Interviewer: The target is the bacterial flagellar basal-body rod protein FlgC: MEEMFMPLKISATALEAQKIRMNVIASNIANVNSTRTPEGGAYKRKDVVFESYLFDAHSAGVNISKIIEDQRPFRMVYDPAHPDADKGGYVSYPNINTIEETVNLISATRAYEANLTIINSYKEMFMKTLDLTRV

The starting minibinder is: DDDLFEFYAKVLDKAKKVLKELLAKKDDEDQREVLSAVIEYIEEADTPESQMAGILLAEIVIDKLSN

The predicted pose of the binder on its target:
Amino acid sequence: MEEMFMPLKISATALEAQKIRMNVIASNIANVNSTRTPEGGAYKRKDVVFESYLFDAHSAGVNISKIIEDQRPFRMVYDPAHPDADKGGYVSYPNINTIEETVNLISATRAYEANLTIINSYKEMFMKTLDLTRV
Amino acid sequence: DDDLFEFYAKVLDKAKKVLKELLAKKDDEDQREVLSAVIEYIEEADTPESQMAGILLAEIVIDKLSN
């Protein structure tokens, strides 16, 4: 019985993946000016790595395999009065493009919406089938 | 579902008010732009699915940007 609901399981894994992605993107935006972190130094932009996996030969879902740090160099800004300025008077800022992050946030939200639509459509078809069998 | 749509619309109205208050308080132009984009998504929501996605988006952004 539950195996016949594979499309729901596939869409549910995509839902969870997009929710995690939305949180990571929002964290990047919130930390665009974080020049000091508990790990030391400026906040490093985070990204997610998705991994597909097979439920069977023809069904695949998605899972977050890990959250990684972006390796691109920091933005260096001359501000010798800043408490985090180096000996040359430069402050390291996260290499985050907030316009790009905002676009990605809305895109992840649209993907979440699309997967909800799939799930709800499948649930409606299933409930209608059950109603027909009950008479 | 009309009842579900109406319920999510009420939740989104409250979320939008909080987002507008945050927008008014934020000095960072980039974070103001994020808040404006989120408000726009919520105002365009016209299905229960877009409303649910908007609620999640608002929750995440309010949590991260309210410091």

Designer: The structures and binding effects described here may be plausible, but they are predictions, not measurements.

Interviewer: With the starting binder as the reference, what does the mutation I60T in helix 3 do?

Designer: Predicted binding is about the same. The binder's I60 rests against target M22 and N23, while the smaller threonine keeps only N23. The contact with M22 seems dispensable here. The reference stays.

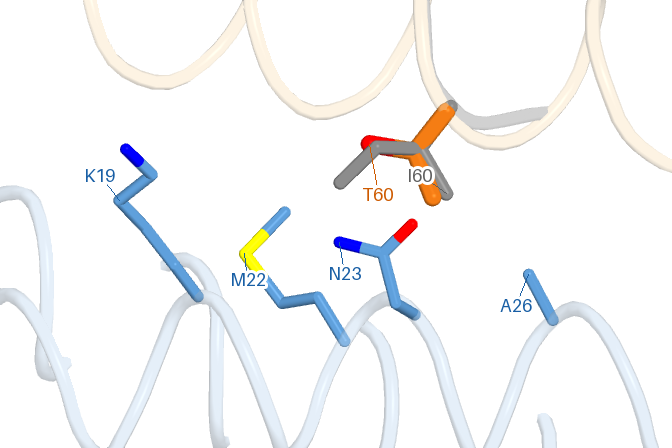
Close-up of I60T near target K19, M22, N23 and A26, with the old side chain gray, the new one orange and target residues blue. The close-ups each come from a single predicted structure, whose polar contacts are dashed; the text follows the consensus of the predictions, so the two can differ.

Interviewer: What about E49D, in the same helix?

Designer: The variant is about as likely to bind, by the model. The shorter aspartate keeps glutamate's contacts with target L116 and T117 and its hydrogen bond to N120. An added hydrogen bond to T117 brings no evident gain, so E49 stays.

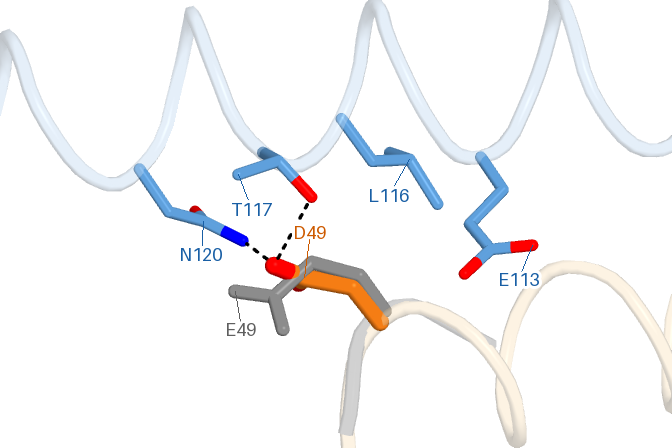
E49D beside target L116, T117 and N120.

Interviewer: And Q31L and E33I in helix 2, with L57I in helix 3?

Designer: Together they are predicted to diminish binding greatly, and no reliable bound arrangement emerges. In the reference, Q31 hydrogen-bonds to the backbone of target I29, E33 has no steady contact, and L57 lies against target M22, L105 and T109. Leucine's side chain cannot replace that hydrogen bond, which may matter, but no mutation is isolated.

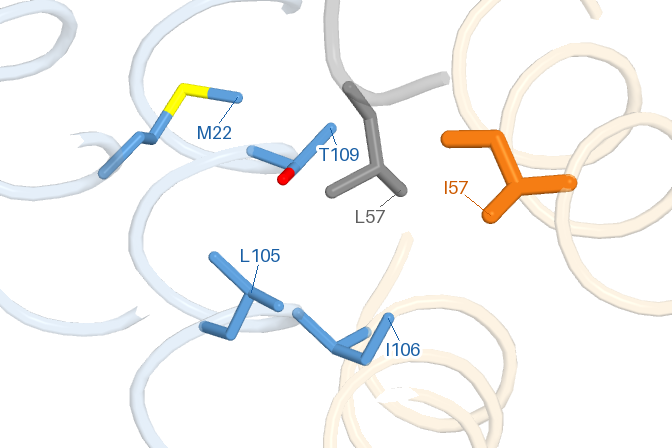
L57I overlaid on the reference pose, with target M22, L105, I106 and T109.

Interviewer: How do D30Q, A53G and I60L fare?

Designer: This variant is far less likely to bind, by the model, and cannot be placed with confidence. Originally, D30 in helix 2 hydrogen-bonds to target T98, A53 in helix 3 sits against target E113, and I60 meets target M22 and N23. Glycine might loosen helix 3, though any of these mutations could contribute.

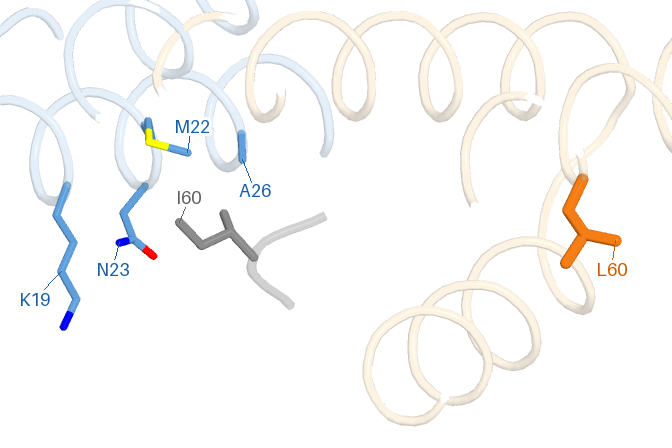
I60L overlaid on the reference pose, near target M22 and N23.

Interviewer: What happens with L57A alone?

Designer: Predicted binding hardly moves, so L57 stays. Alanine loses target L105 and only grazes M22 and T109. Meanwhile, binder V34 gains contact with target T102, and binder A37 with target I106, so helix 2 may compensate.

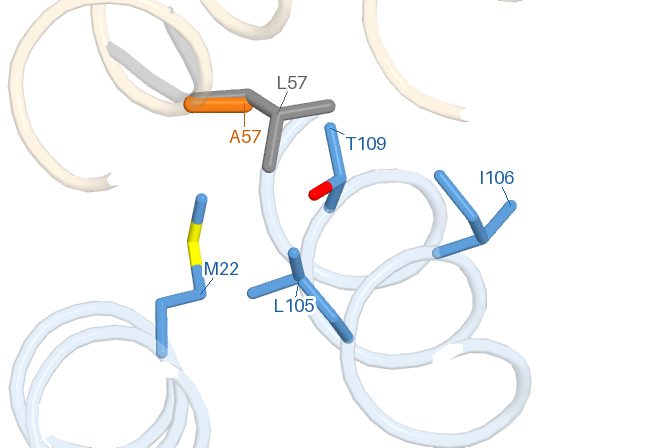
L57A among target M22, L105, I106 and T109.

Interviewer: And A53W?

Designer: It is predicted to diminish binding sharply. Alanine's methyl group fits against target E113, whereas tryptophan leaves the binder without a dependable placement. The likely explanation is that the helices approach too closely here to admit a bulky ring.

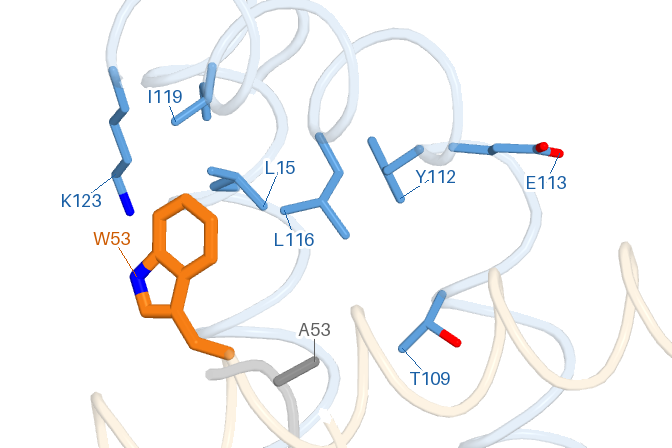
A53W with target T109, Y112, E113 and L116.

Interviewer: What about D30N, S50Y and L57G together?

Designer: By the model, the variant is much less likely to bind, and its contacts are too uncertain to describe. The mutations remove the charge beside target T98, put a large ring where helix 3's serine meets target E113, and strip away the side chain facing target M22, L105 and T109. Crowding or a floppier helix could be responsible.

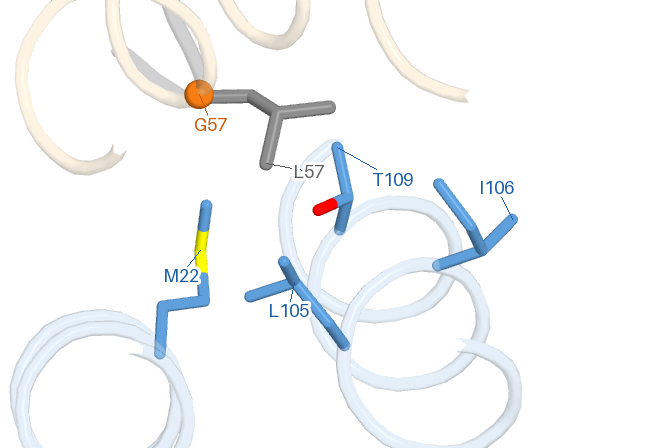
L57G overlaid on the reference pose, with target M22, L105 and T109.

Interviewer: What does Q31K do?

Designer: It is predicted to boost binding, and this variant becomes the reference. Glutamine hydrogen-bonds to the backbone of target I29, while lysine bonds to the backbone of target A30 and also lies against that residue. Its long hydrocarbon stem and terminal amine plausibly suit a spot offering both a small nonpolar surface and a backbone carbonyl.

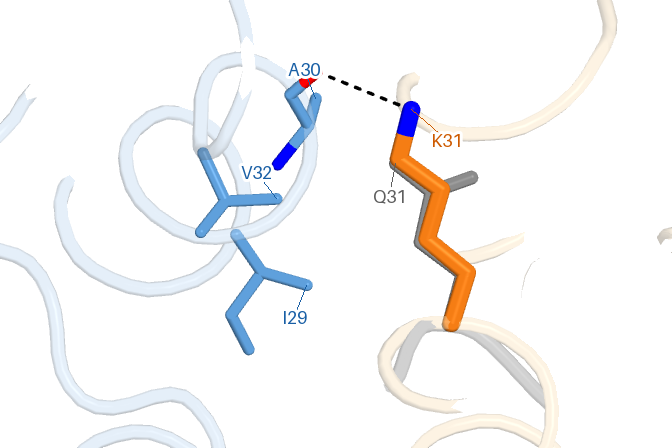
Q31K beside target I29, A30 and V32.

Interviewer: On that background, what about S50A, L56V and K64A, all in helix 3?

Designer: The variant is more likely to bind, by the model. A50 still touches target E113. V56 keeps target K19 and Y112 but loses M22, and A64 keeps target A26 while giving up lysine's hydrogen bond to S27. Those contacts don't explain the gain. Smaller side chains may fit more easily, but none can take individual credit. All three join K31 in the new reference.

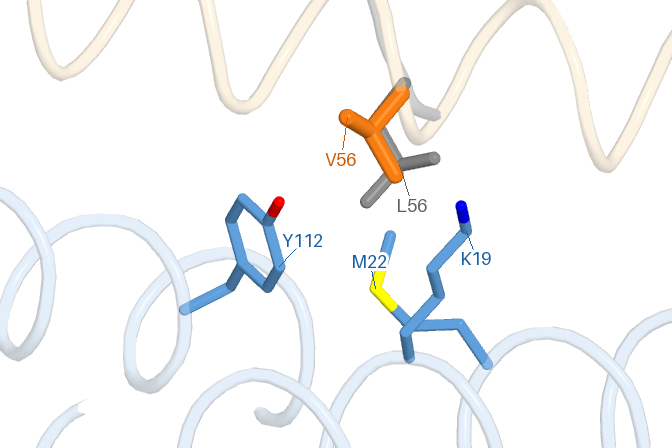
L56V with target K19, M22 and Y112.

Interviewer: How about V34Y, I60Q and A64V?

Designer: They are predicted to diminish binding substantially. Y34 keeps target I29 and trades T102 for L105. Q60 retains target M22 and N23 and adds hydrogen bonds to the backbone of K19 and N23, while V64 reaches target A30 as well as A26. Extra bulk or the cost of burying a polar amide may outweigh the new contacts.

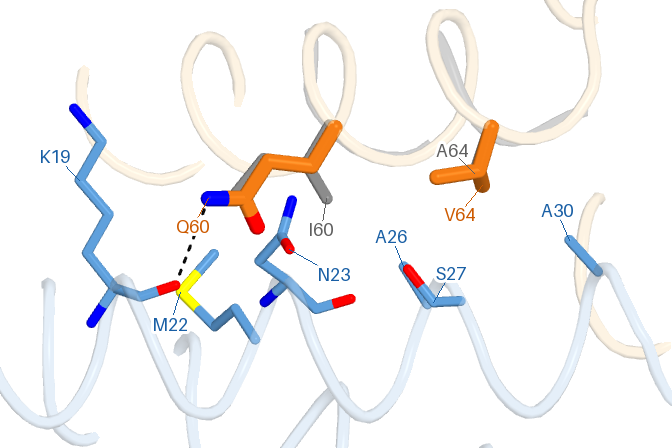
I60Q and A64V along target K19, M22, N23, A26 and A30.

Interviewer: And D30E and A37L in helix 2, with D63K in helix 3?

Designer: That variant is less likely to bind, by the model. E30 preserves the hydrogen bond to target T98, and position 63 has no steady contact either way. The reference's A37 nestles against target I106, but leucine only brushes T102, and binder Y41 also loses target I106. Leucine may disturb the local fit, although the charge reversal could matter too.

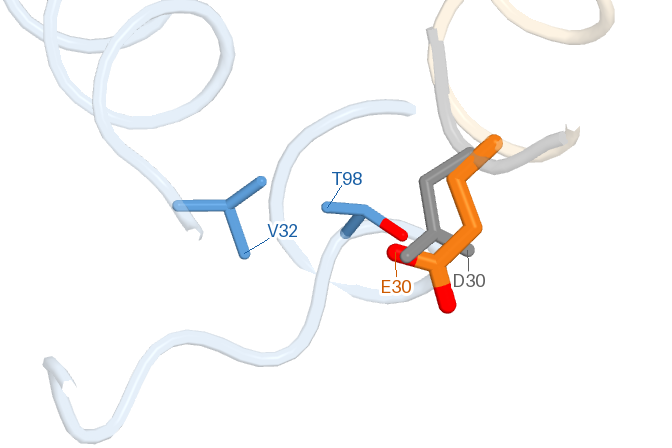
D30E next to target V32 and T98.

Interviewer: What does D13Q do, over in helix 1?

Designer: It leaves predicted binding essentially unchanged and is not kept. Neither side chain steadily touches the target. Binder Y41 again loses target I106, suggesting that this loss alone costs little.

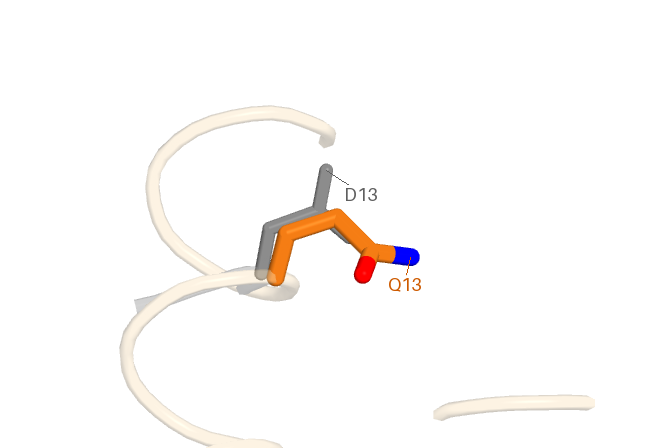
D13Q, with no target residue close enough to be drawn.

Interviewer: And E33Q?

Designer: The model makes binding about equally likely, so E33 stays. Both glutamate and glutamine merely skim target I99, and the charge appears unimportant at this edge of the interface.

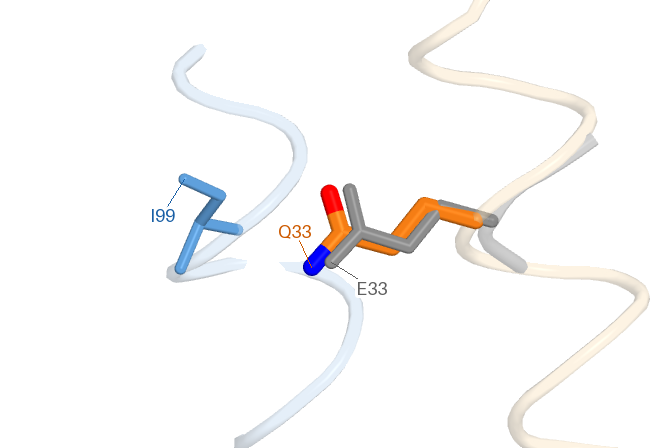
E33Q near target I99.

Interviewer: What comes of E6K, L57N and I60T?

Designer: This combination is predicted to diminish binding markedly. Position 6, in helix 1, makes no steady contact before or after. N57 hydrogen-bonds to target T109 but loses M22 and L105, while T60 keeps target M22 and N23. Binder V56 shifts from target K19 to M22, and binder Y41 loses target I106. Since L57A and I60T were each tolerated earlier, a polar amide in a largely nonpolar patch is a reasonable but unproven suspect.

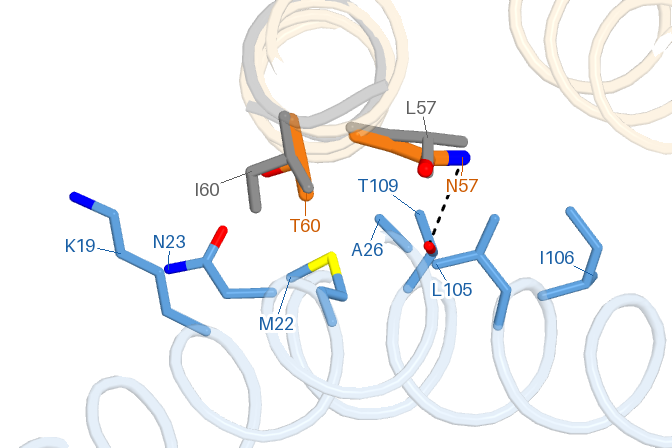
L57N and I60T with target M22, N23, L105 and T109.

Interviewer: What about E44Q, E49D and L57M?

Designer: Predicted binding holds roughly level, and the reference stands. Position 44, in helix 2, only grazes target R110 either way, and D49 again adds a hydrogen bond to target T117. M57 keeps target L105 and T109 and exchanges M22 for I106, while binder V56 picks up target M22. Methionine seems an adequate nonpolar substitute.

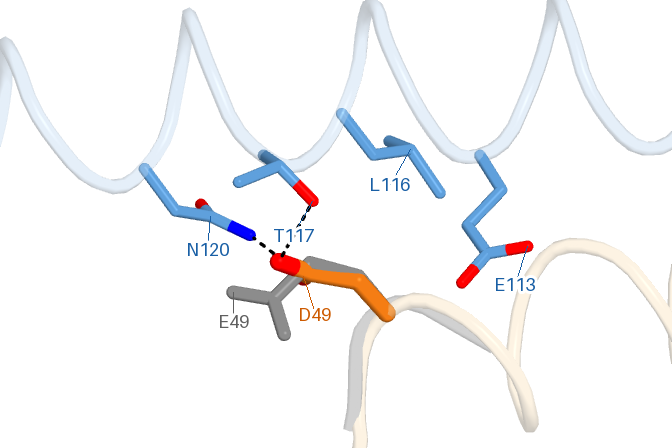
E49D with target E113, L116, T117 and N120.

Interviewer: And K31H, E49D and I60F?

Designer: By the model, this variant is far less likely to bind. H31 keeps lysine's contacts and adds a hydrogen bond to the backbone of target I29. D49 now hydrogen-bonds to target T117 instead of resting against it. F60 extends to target K19, binder V56 moves from target K19 to M22, and binder D30 gains target V32. The contacts offer no clear explanation. E49D was neutral alone, so suspicion falls on the new rings.

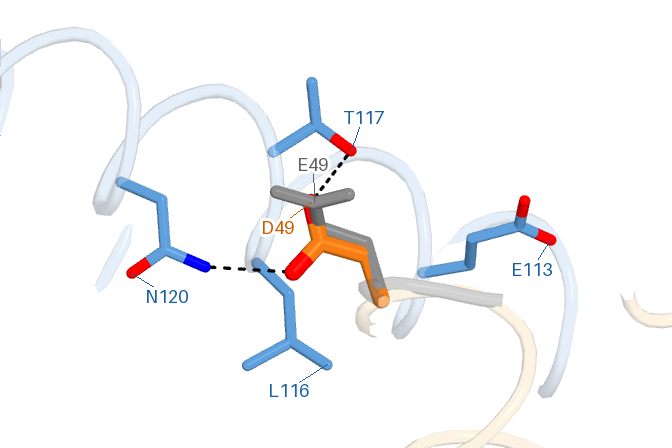
E49D facing target L116, T117 and N120.

Interviewer: Which design is best overall?

Designer: The reference carrying Q31K, S50A, L56V and K64A. By the model, it is far more likely to bind than the starting design, and its interface is confidently predicted. Its sequence is: DDDLFEFYAKVLDKAKKVLKELLAKKDDEDKREVLSAVIEYIEEADTPEAQMAGIVLAEIVIDALSN

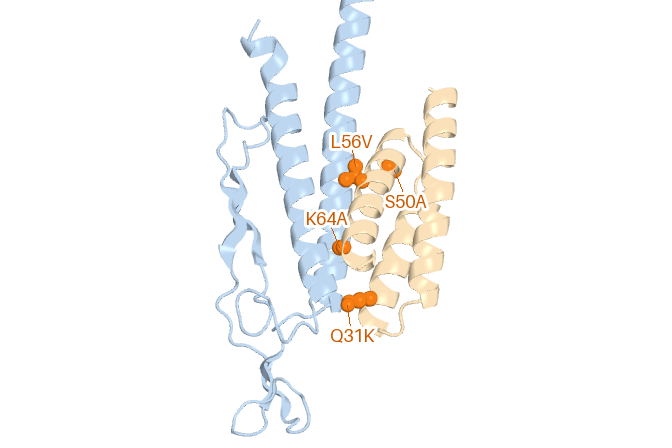
The whole final complex, with the target pale blue, the binder pale orange and side chains that differ from the start as orange spheres.

Interviewer: What does this target want from a binder?

Designer: The predictions favor closely fitting helices with a largely nonpolar center and hydrogen bonds toward the ends. At one end, binder D28 and D30 bond to target N33 and T98, and binder K31, the only individually demonstrated gain, reaches the backbone of target A30. At the other, either glutamate or aspartate at binder position 49 bonds to target N120.

Between them, binder V34 and A37 cover target I29, T102 and I106, while binder Y41 lies across target I106, T109 and R110 and hydrogen-bonds to E113. Binder V56, L57 and I60 supply nonpolar surface around target K19, M22, L105 and Y112. Binder position 57 tolerates alanine or methionine, and 60 tolerates threonine. The favored design has small alanines at 50 and 53, facing target E113, and at 64, facing target A26.

The clearest thing to avoid is a bulky ring at binder position 53. Less certainly, because these mutations come in combinations, the predictions disfavor glycine in helix 3, polar amides at 57 or 60, leucine or histidine at 31, and large side chains at 34, 37, 50 or 60. Fit appears to matter more than added contacts.